# A nanobody against a strand and helix of a bacterial acetyltransferase

This site on a bacterial acetyltransferase presents a mixed chemical problem. A strand offers backbone hydrogen-bonding groups, while the neighbouring helix runs from small and nonpolar residues into charged ones. A binder has to fit these surfaces together and compensate for the water it strips from polar groups.

Target sequence: MLVADRDGAIVGYVCYGPTPMTEGTYDLYWIASDPQVRGQGVGASLVSGMEGDLRRQKARIIRVETSATEAYGPTRGFYASMKYNEEARIRDFYKVGDDLIILTKRV

Starting nanobody (VHH): QVKLQESGGGLVQPGESLTLSCAVSVRLARLLESGWYRQAPGKQREMVASIFAGGIALYLDSVKGRFTVSRDNTKNTVKLQMNSLKPEDTAIYYCNAEQFSDQTIITYWGQGTQVTVSS

The predicted pose of the binder on its target:
């Protein structure tokens, strides 16, 4: 887990690790940032730091799971800006009308 | 080519402090990210701390609150202040930098400096 700091305050974190039973595949488990500093590059820094760490660990694929609903539109837009792409979709995974989207980045 | 040179490693007792410094051969403003990794014997190299040009610092959760990464643009160095050192902090510490050039990320490493915290 990596913790983001700005001016001595914790402003976010990212938790990630290896995907079980794979070689070189990693999951982003979750990422969070302080809403009051949203838009100041905390999320991008956390993802970039994770990607740098995983590159040094010889990662091949980074996976992110998210929802297809409108509530997660900004989340999907963020990962698209970080060059993540939709790899798969499972309809009604979370509930009826709420699909799982699997995003990936090849490293 | 970016050259990185670490200094400040050594042998200390638990609870003591060390400051690592990394001299960088290009202006720090040209780097996307610079920071510190460590490798203990028999373990994989792990990220310890990094700092971005915009002032956001990232820390491994086990060192947050004890370690502080900073940049000194005047001396063109990246520093790691390590406080409350523990035996599990024993490792070779590597300065690292990343530069965006020609649509790629280029990664640079120093040679490493040994930090030993006696048990």
């Amino acid at each position: 887990m990596l913790v983001a700091d700005r001016d001595g305050a914790i402003v976010g974190y990212v938790c990630y690790g290896p995907t079980p039973m794979t070689e070189g595949t990693y999951d982003l488990y979750w990422i969070a940032s302080d809403p009051q500093v949203r838009g100041q590059g905390v999320g991008a820094s956390l993802v970039s730091g994770m990607e740098g760490d995983l590159r040094r660990q010889k990662a091949r694929i980074i996976r992110v799971e998210t929802s297809a609903t409108e509530a997660y539109g900004p989340t999907r837009g963020f990962y698209a800006s970080m060059k993540y792409n939709e790899e798969a979709r499972i309809r009604d995974f979370y509930k009826v009308g709420d699909d799982l989207i699997i995003l990936t980045k090849r490293v | 080519q970016v050259k990185l040179q670490e200094s400040g490693g050594g042998l200390v007792q638990p609870g003591e402090s060390l400051t690592l410094s990394c001299a960088v051969s290009v202006r720090l403003a040209r780097l996307l990210e610079s920071g510190w990794y460590r490798q203990a014997p028999g373990k994989q190299r792990e990220m310890v701390a990094s700092i971005f040009a915009g002032g956001i610092a990232l820390y491994l959760d086990s060192v947050k609150g004890r370690f502080t990464v900073s940049r000194d643009n005047t001396k063109n160095t990246v520093k790691l202040q390590m406080n409350s050192l523990k035996p599990e902090d024993t490792a070779i510490y590597y300065c690292n930098a990343e530069q965006f050039s020609d649509q790629t990320i280029i990664t640079y490493w120093g040679q490493g400096t040994q930090v030993t915290v006696s048990s």

All structures and binding changes described here are computed predictions, unconfirmed by measurement. Numbering is sequential along each chain and follows no antibody scheme.

In the starting model, binder Ala57, Tyr59 and Asp61 pair backbone to backbone with target Asp5, Val3 and Met1, respectively. Binder CDR2 side chains lie against the strand and helix, while framework Tyr37 and Trp109 meet target Arg56. Each variant is built on the best design so far, called the current lead, and every mutation is in the binder.

## The helix arginines

The first variant combines Glu98Gly and Thr107Gly in CDR3. Glu98 forms salt bridges with target Arg55 and Arg56, and Thr107 grazes Arg56. The pair seems to diminish predicted affinity sharply, so the starting design remains the lead. No reliable bound arrangement emerges. Lost charge pairing and a more flexible loop are both plausible causes, and the mutations cannot be judged separately.

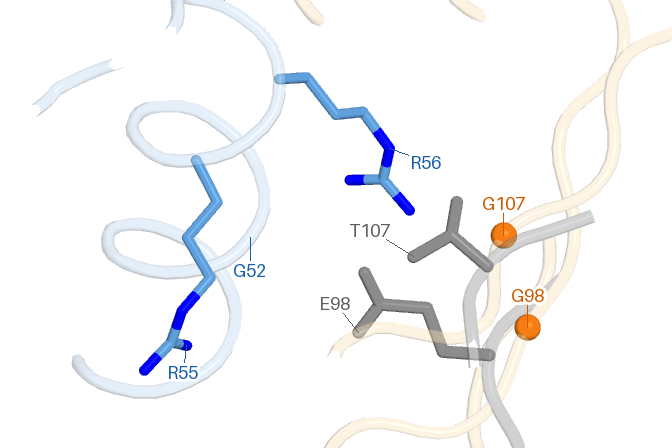
Glu98Gly and Thr107Gly near target Gly52, Arg55 and Arg56, with old side chains in gray, new ones in orange and target residues in blue. Here and below, any dashes link polar atoms that lie close in one sampled model; some don't hold up in repeat predictions, and the text doesn't count them.

## CDR2 between strand and helix

Gly55Met in CDR2 comes with Asn96Tyr in CDR3. The original residues make only glancing contact, with target Asp5 and Arg56 respectively. Predicted binding with this pair worsens greatly, and the lead is unchanged. The complex is too uncertain for contacts to be read. Glycine may allow a turn that methionine strains, although this variant alone cannot exclude an effect of the tyrosine.

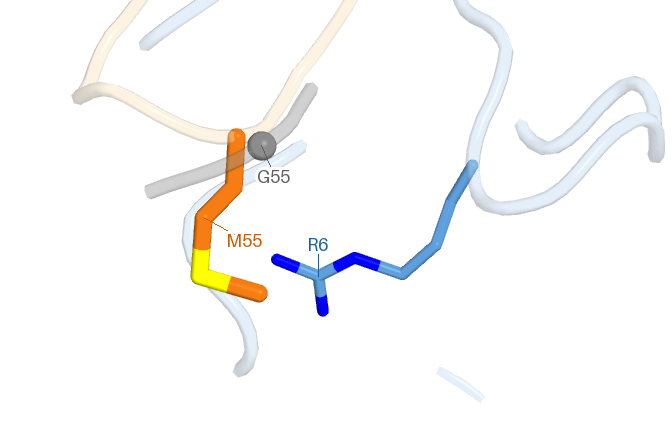
Gly55Met near target Arg6, with the variant laid onto the earlier design's pose.

Gly54Thr and Leu58Pro both alter CDR2. The Gly54 backbone hydrogen-bonds to target Arg6, and Leu58 rests against target Ala4, Ser45 and Leu46. The prediction flags a possible large affinity loss, and neither mutation is kept. The binder has no dependable placement. Proline removes leucine's reach and could distort the segment that pairs with the target strand, while branched threonine may not fit a backbone shape suited to glycine.

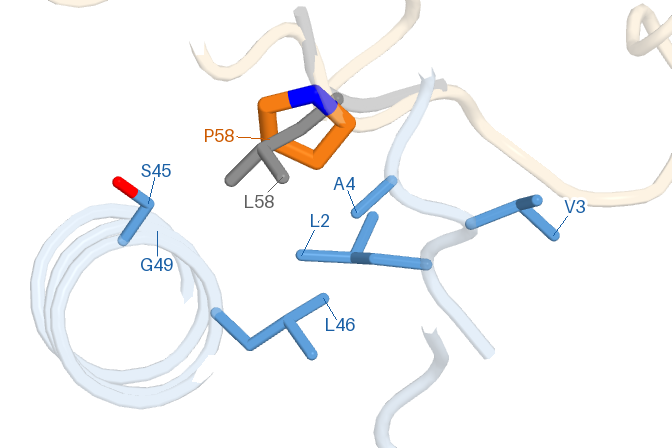
Leu58Pro overlaid on the earlier pose, among target residues including Ala4, Ser45 and Leu46.

Gly54Asn replaces the same backbone partner of target Arg6, this time with Asp102Ser at a CDR3 position that has no persistent target contact. Here the mutations lower computed binding steeply and are dropped. Again the model settles on no clear complex. Both replacements of Gly54 accompany large losses, which hints that the loop needs glycine, though each comes with a second mutation.

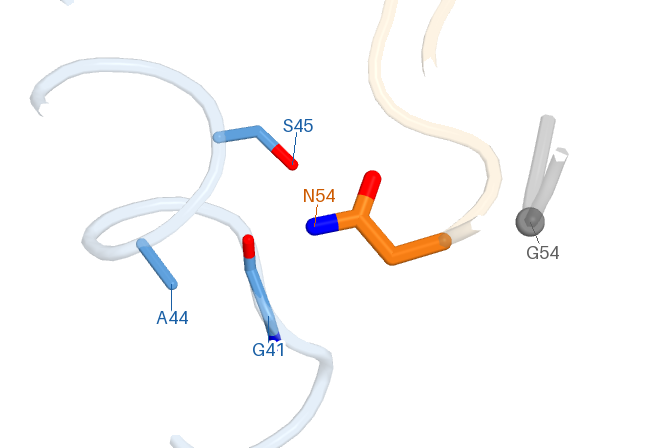
Gly54Asn overlaid on the earlier pose, near target Gly41, Ala44 and Ser45.

The next variant carries Leu58Tyr and Asn96Leu. Leu58 sits among target Ala4, Ser45 and Leu46, and Asn96 brushes target Arg56. With these mutations, the binder is predicted to rank far below the current lead, which stays in place. No trustworthy pose is available to explain this. Tyrosine may be too large for the space between strand and helix, or leucine may be a poor neighbour for the arginine.

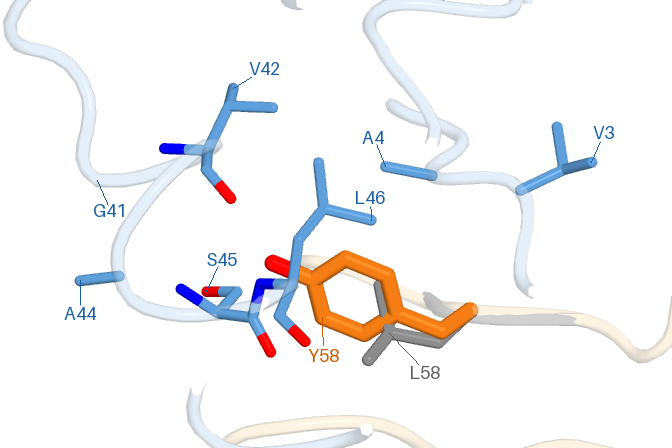
Leu58Tyr overlaid on the earlier pose, among target residues including Ala4, Val42, Ser45 and Leu46.

Phe52Leu changes a CDR2 residue whose ring lies against target Ser45 and Ser48. It seems to enhance affinity in the model, and this variant becomes the current lead. Leu52 keeps the Ser45 contact. Binder Glu33 gains a salt bridge to target Arg56, and binder Tyr37 exchanges packing against target Asp53 for a hydrogen bond. Binder Leu58 shifts from target Ser45 to Gly49, and binder Ile56 leaves target Gly41. The smaller side chain probably lets the helix settle into better polar contacts.

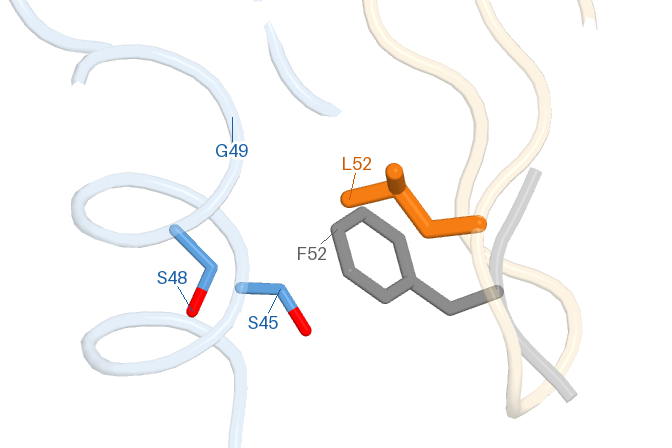
Phe52Leu beside target Ser45, Ser48 and Gly49.

## The surroundings of target Arg56

Glu33Leu in CDR1 is paired with Ile56Thr in CDR2. Glu33 makes the salt bridge to target Arg56, while Ile56 contacts target Arg6, Val42 and Ser45. Modelled binding with the pair worsens severely, and the Phe52Leu design remains the lead. The bound geometry is unresolved. The variant removes a complementary charge at one end of the site and nonpolar surface at the other, and either could matter.

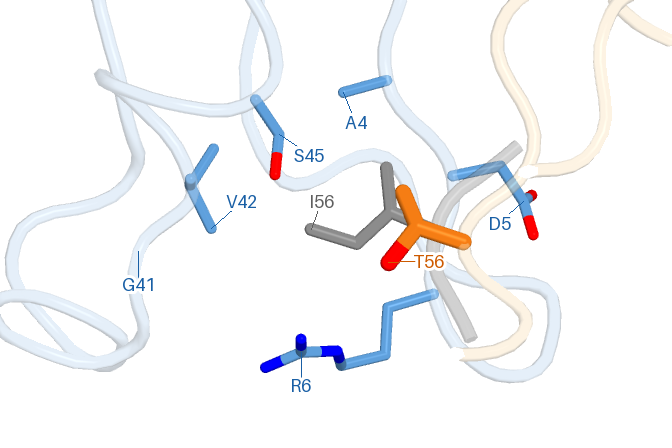
Ile56Thr overlaid on the earlier pose, with target residues including Arg6, Val42 and Ser45.

Thr107Pro replaces a CDR3 residue that now lies against target Arg56. The calculation flags a possible large loss of affinity, so threonine stays. Pro107 has no lasting target contact. Binder Asn96 gains a hydrogen bond to Arg56, but the Glu33 salt bridge, the Tyr37 bond to target Asp53 and the Leu58 contact with target Gly49 disappear. Proline restricts the backbone and lacks an amide hydrogen, so it may disturb how the whole binder sits.

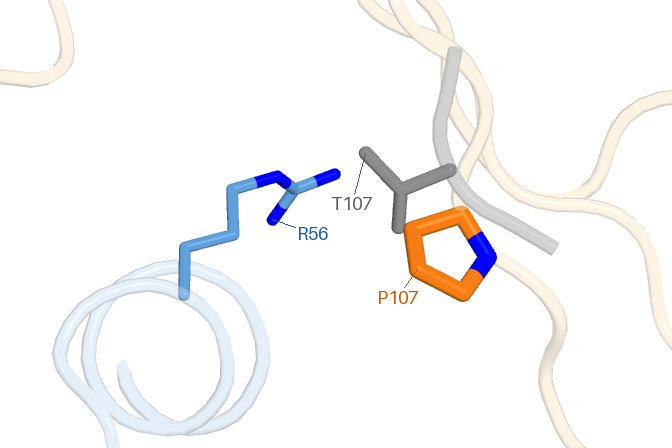
Thr107Pro beside target Arg56.

## The strand edge and outlying loops

Ala57Lys in CDR2 comes with Ser101Glu in CDR3. Ala57 pairs through its backbone with target Asp5, and Ser101 has no regular partner on the target. Here the mutations raise predicted binding, and both enter the current lead. Lys57 preserves the backbone pairing. Binder Arg45 gains a backbone hydrogen bond with target Gln57, while packing is lost between binder Ile56 and target Ser45 and between binder Lys64 and target Asp5. A positive charge near Asp5 might help, but no new salt bridge appears and the contacts do not clearly explain the gain.

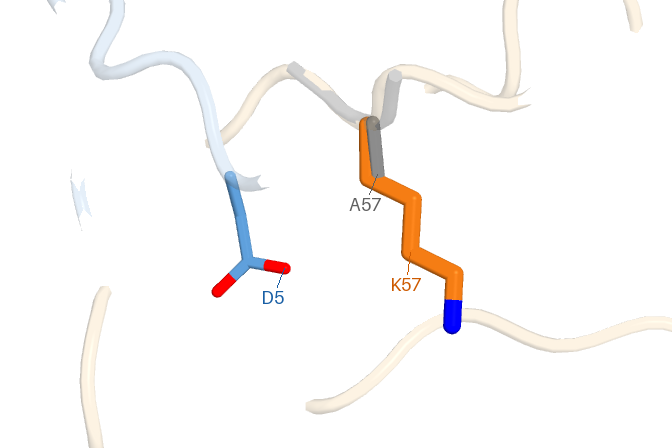
Ala57Lys beside target Asp5.

Arg30Ser alters a CDR1 residue that makes no sustained contact with the target. With this mutation, the binder is expected to rank alongside the current lead, which keeps Arg30. Serine also finds no partner, suggesting that this side chain contributes little to the interface.

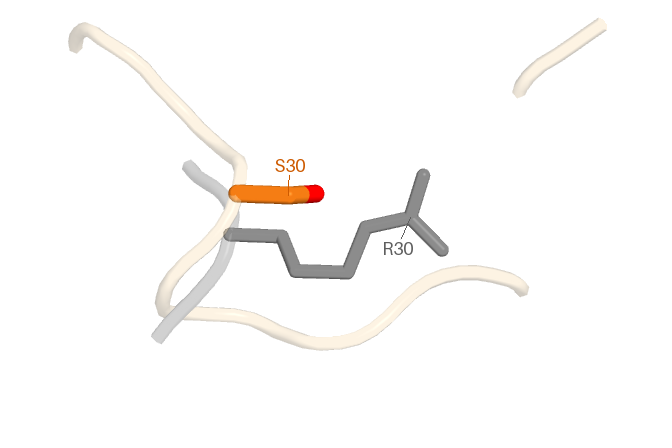
Arg30Ser, with no target residue close enough to be drawn.

## The helix face

Glu33Trp and Ile56Thr replace, respectively, a salt-bridge partner of target Arg56 and a side chain resting on target Arg6 and Val42. Together they seem to diminish computed affinity and are not carried forward. Trp33 lies against target Gly49 and Arg56, and Thr56 hydrogen-bonds to Arg6 while touching it and target Ser45. Binder Lys64 regains packing against target Asp5, but binder Arg45 loses its bond with target Gln57. The new contacts apparently fail to repay the lost charge pairing and nonpolar contact. The loss is milder than with Glu33Leu and Ile56Thr, perhaps because tryptophan covers more of the helix, although the parent designs differ.

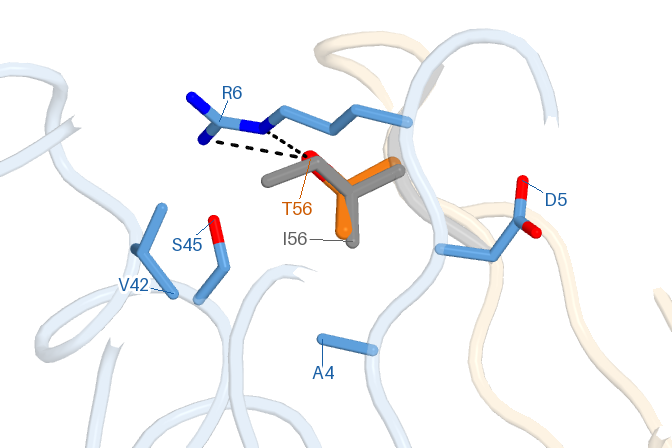
Ile56Thr among target Ala4, Asp5, Arg6, Val42 and Ser45.

Leu52Lys is combined with Asn96Thr. Leu52 contacts target Ser45, and Asn96 only just reaches target Arg56. Predicted binding with these mutations worsens markedly, and the lead stands. Lys52 still touches Ser45 and hydrogen-bonds to target Ser48, Thr96 has no stable contact, and binder Lys64 again packs against target Asp5. These contacts hardly account for so large a loss. One possibility is that partly burying a lysine costs more than its hydrogen bond returns.

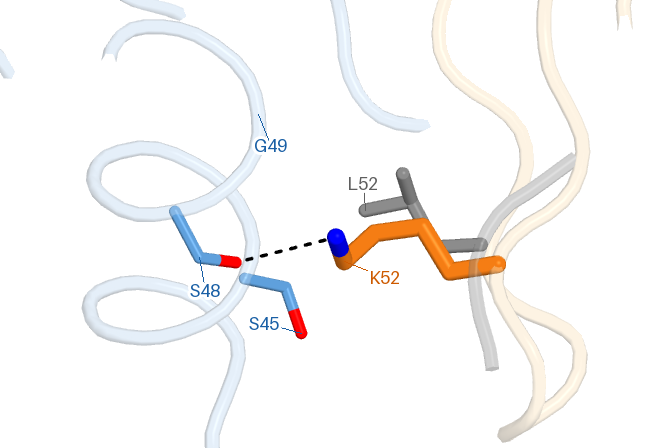
Leu52Lys beside target Ser45, Ser48 and Gly49.

## CDR3 and the end of the helix

Asp102Ser is now tested alone, at a position with no consistent target contact. The prediction flags it as possibly neutral for affinity, and it is not adopted. Ser102 likewise stays out of the interface. This points to Gly54Asn as the likelier cause of the earlier loss when the two were combined, albeit on a different lead.

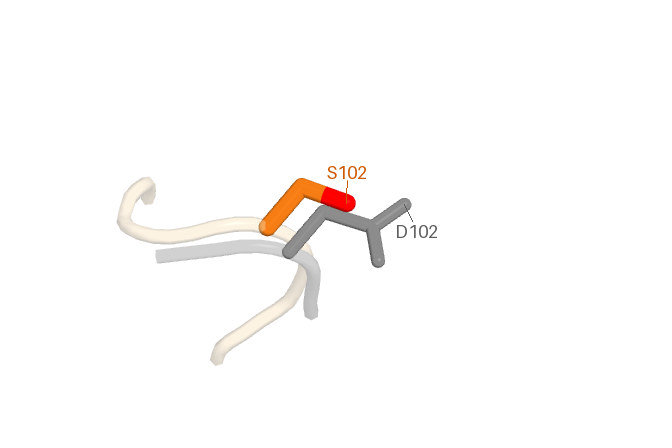
Asp102Ser, with no target residue near enough to be shown.

Asn96Tyr returns, paired with Ile105Thr. Asn96 skims target Arg56, and Ile105 lies against target Arg55. Here the pair raises modelled binding, and both mutations join the current lead. Tyr96 packs against Arg56 and hydrogen-bonds to it, whereas Thr105 keeps only marginal contact with Arg55. Tyrosine is the more plausible contributor, since it reaches farther than asparagine and offers arginine both a ring and a hydroxyl. Its presence in an improved design also shifts suspicion for the earlier loss toward Gly55Met.

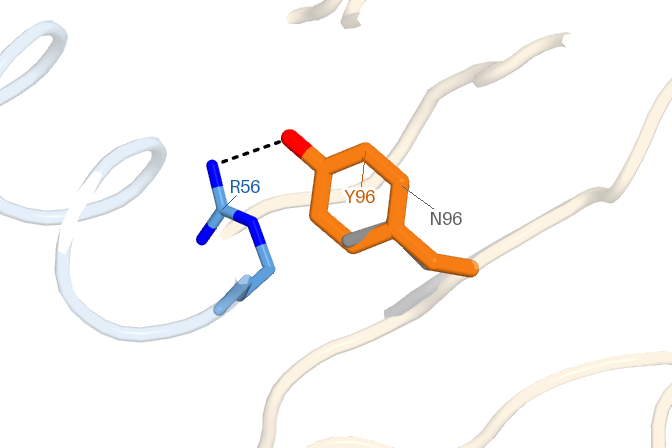
Asn96Tyr beside target Arg56.

Arg30Ser is next combined with the reversion Thr105Ile. Arg30 has no steady partner, and Thr105 grazes target Arg55. With these mutations, the binder is predicted to rank level with the current lead, which is retained. Ile105 restores packing against Arg55, binder Lys64 regains it against target Asp5, and Ser30 remains unengaged. Because Arg30Ser alone appears neutral, position 105 seems to accept either residue, supporting Tyr96 as the source of the preceding gain.

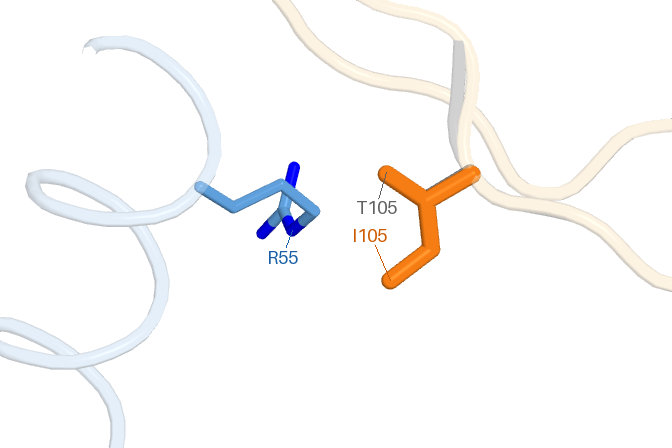
Thr105Ile beside target Arg55.

Ile56Ser comes with Thr107Ile. Ile56 rests on target Arg6 and Val42, and Thr107 on target Arg56. The pair seems to diminish predicted affinity greatly and is discarded. Ile107 maintains contact with Arg56, but Ser56 loses the isoleucine's contacts and only brushes target Ser45. Lost nonpolar packing is the more visible explanation and agrees with both Ile56Thr variants, although position 56 is never changed alone.

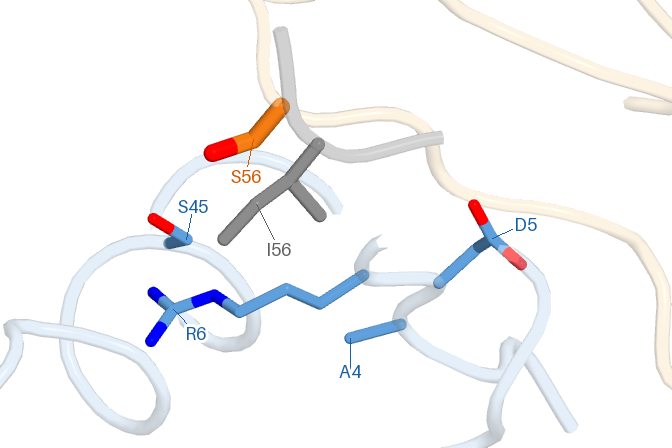
Ile56Ser near target Ala4, Asp5, Arg6 and Ser45.

## The complete interface

The best design carries Phe52Leu, Ala57Lys, Asn96Tyr, Ser101Glu and Ile105Thr. It is predicted to bind far better than the starting nanobody, and its interface is modelled with confidence.

Final sequence: QVKLQESGGGLVQPGESLTLSCAVSVRLARLLESGWYRQAPGKQREMVASILAGGIKLYLDSVKGRFTVSRDNTKNTVKLQMNSLKPEDTAIYYCYAEQFEDQTTITYWGQGTQVTVSS

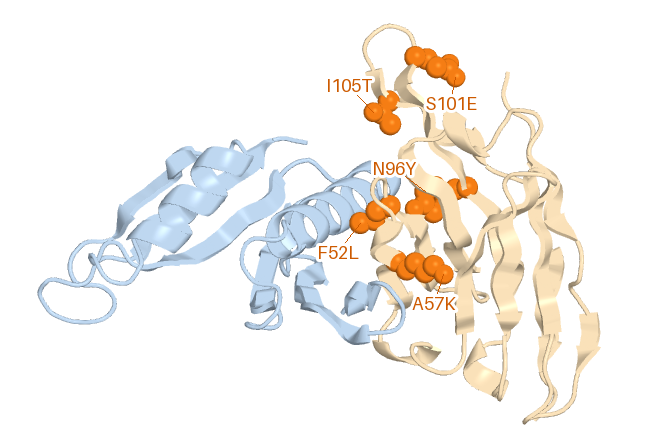
The whole final complex, with the target in pale blue, the binder in pale orange and side chains that differ from the start as orange spheres.

Along the target strand, the predictions favor designs that preserve backbone pairing through binder positions 57, 59 and 61, with a salt bridge from binder Lys64 to target Asp5. Between strand and helix, they favor medium-sized aliphatic side chains: binder Leu52, Ile56 and Leu58. The evidence is clearest at position 52, where leucine outranks phenylalanine in a direct comparison.

At the charged end of the helix, they favor surrounding target Arg56 with acidic and aromatic groups. Binder Glu33 and Glu98 supply charge, Tyr37 and Tyr96 add hydrogen bonds and packing, and Thr107 and Trp109 lie alongside. Binder positions 30, 102 and 105 tolerate the substitutions tried.

The predictions argue directly against proline at binder position 107. On the weaker evidence of paired mutations, they also disfavor replacing Gly54 or Gly55, removing the acids at 33 or 98, and placing lysine at 52, a small polar residue at 56, or proline or tyrosine at 58.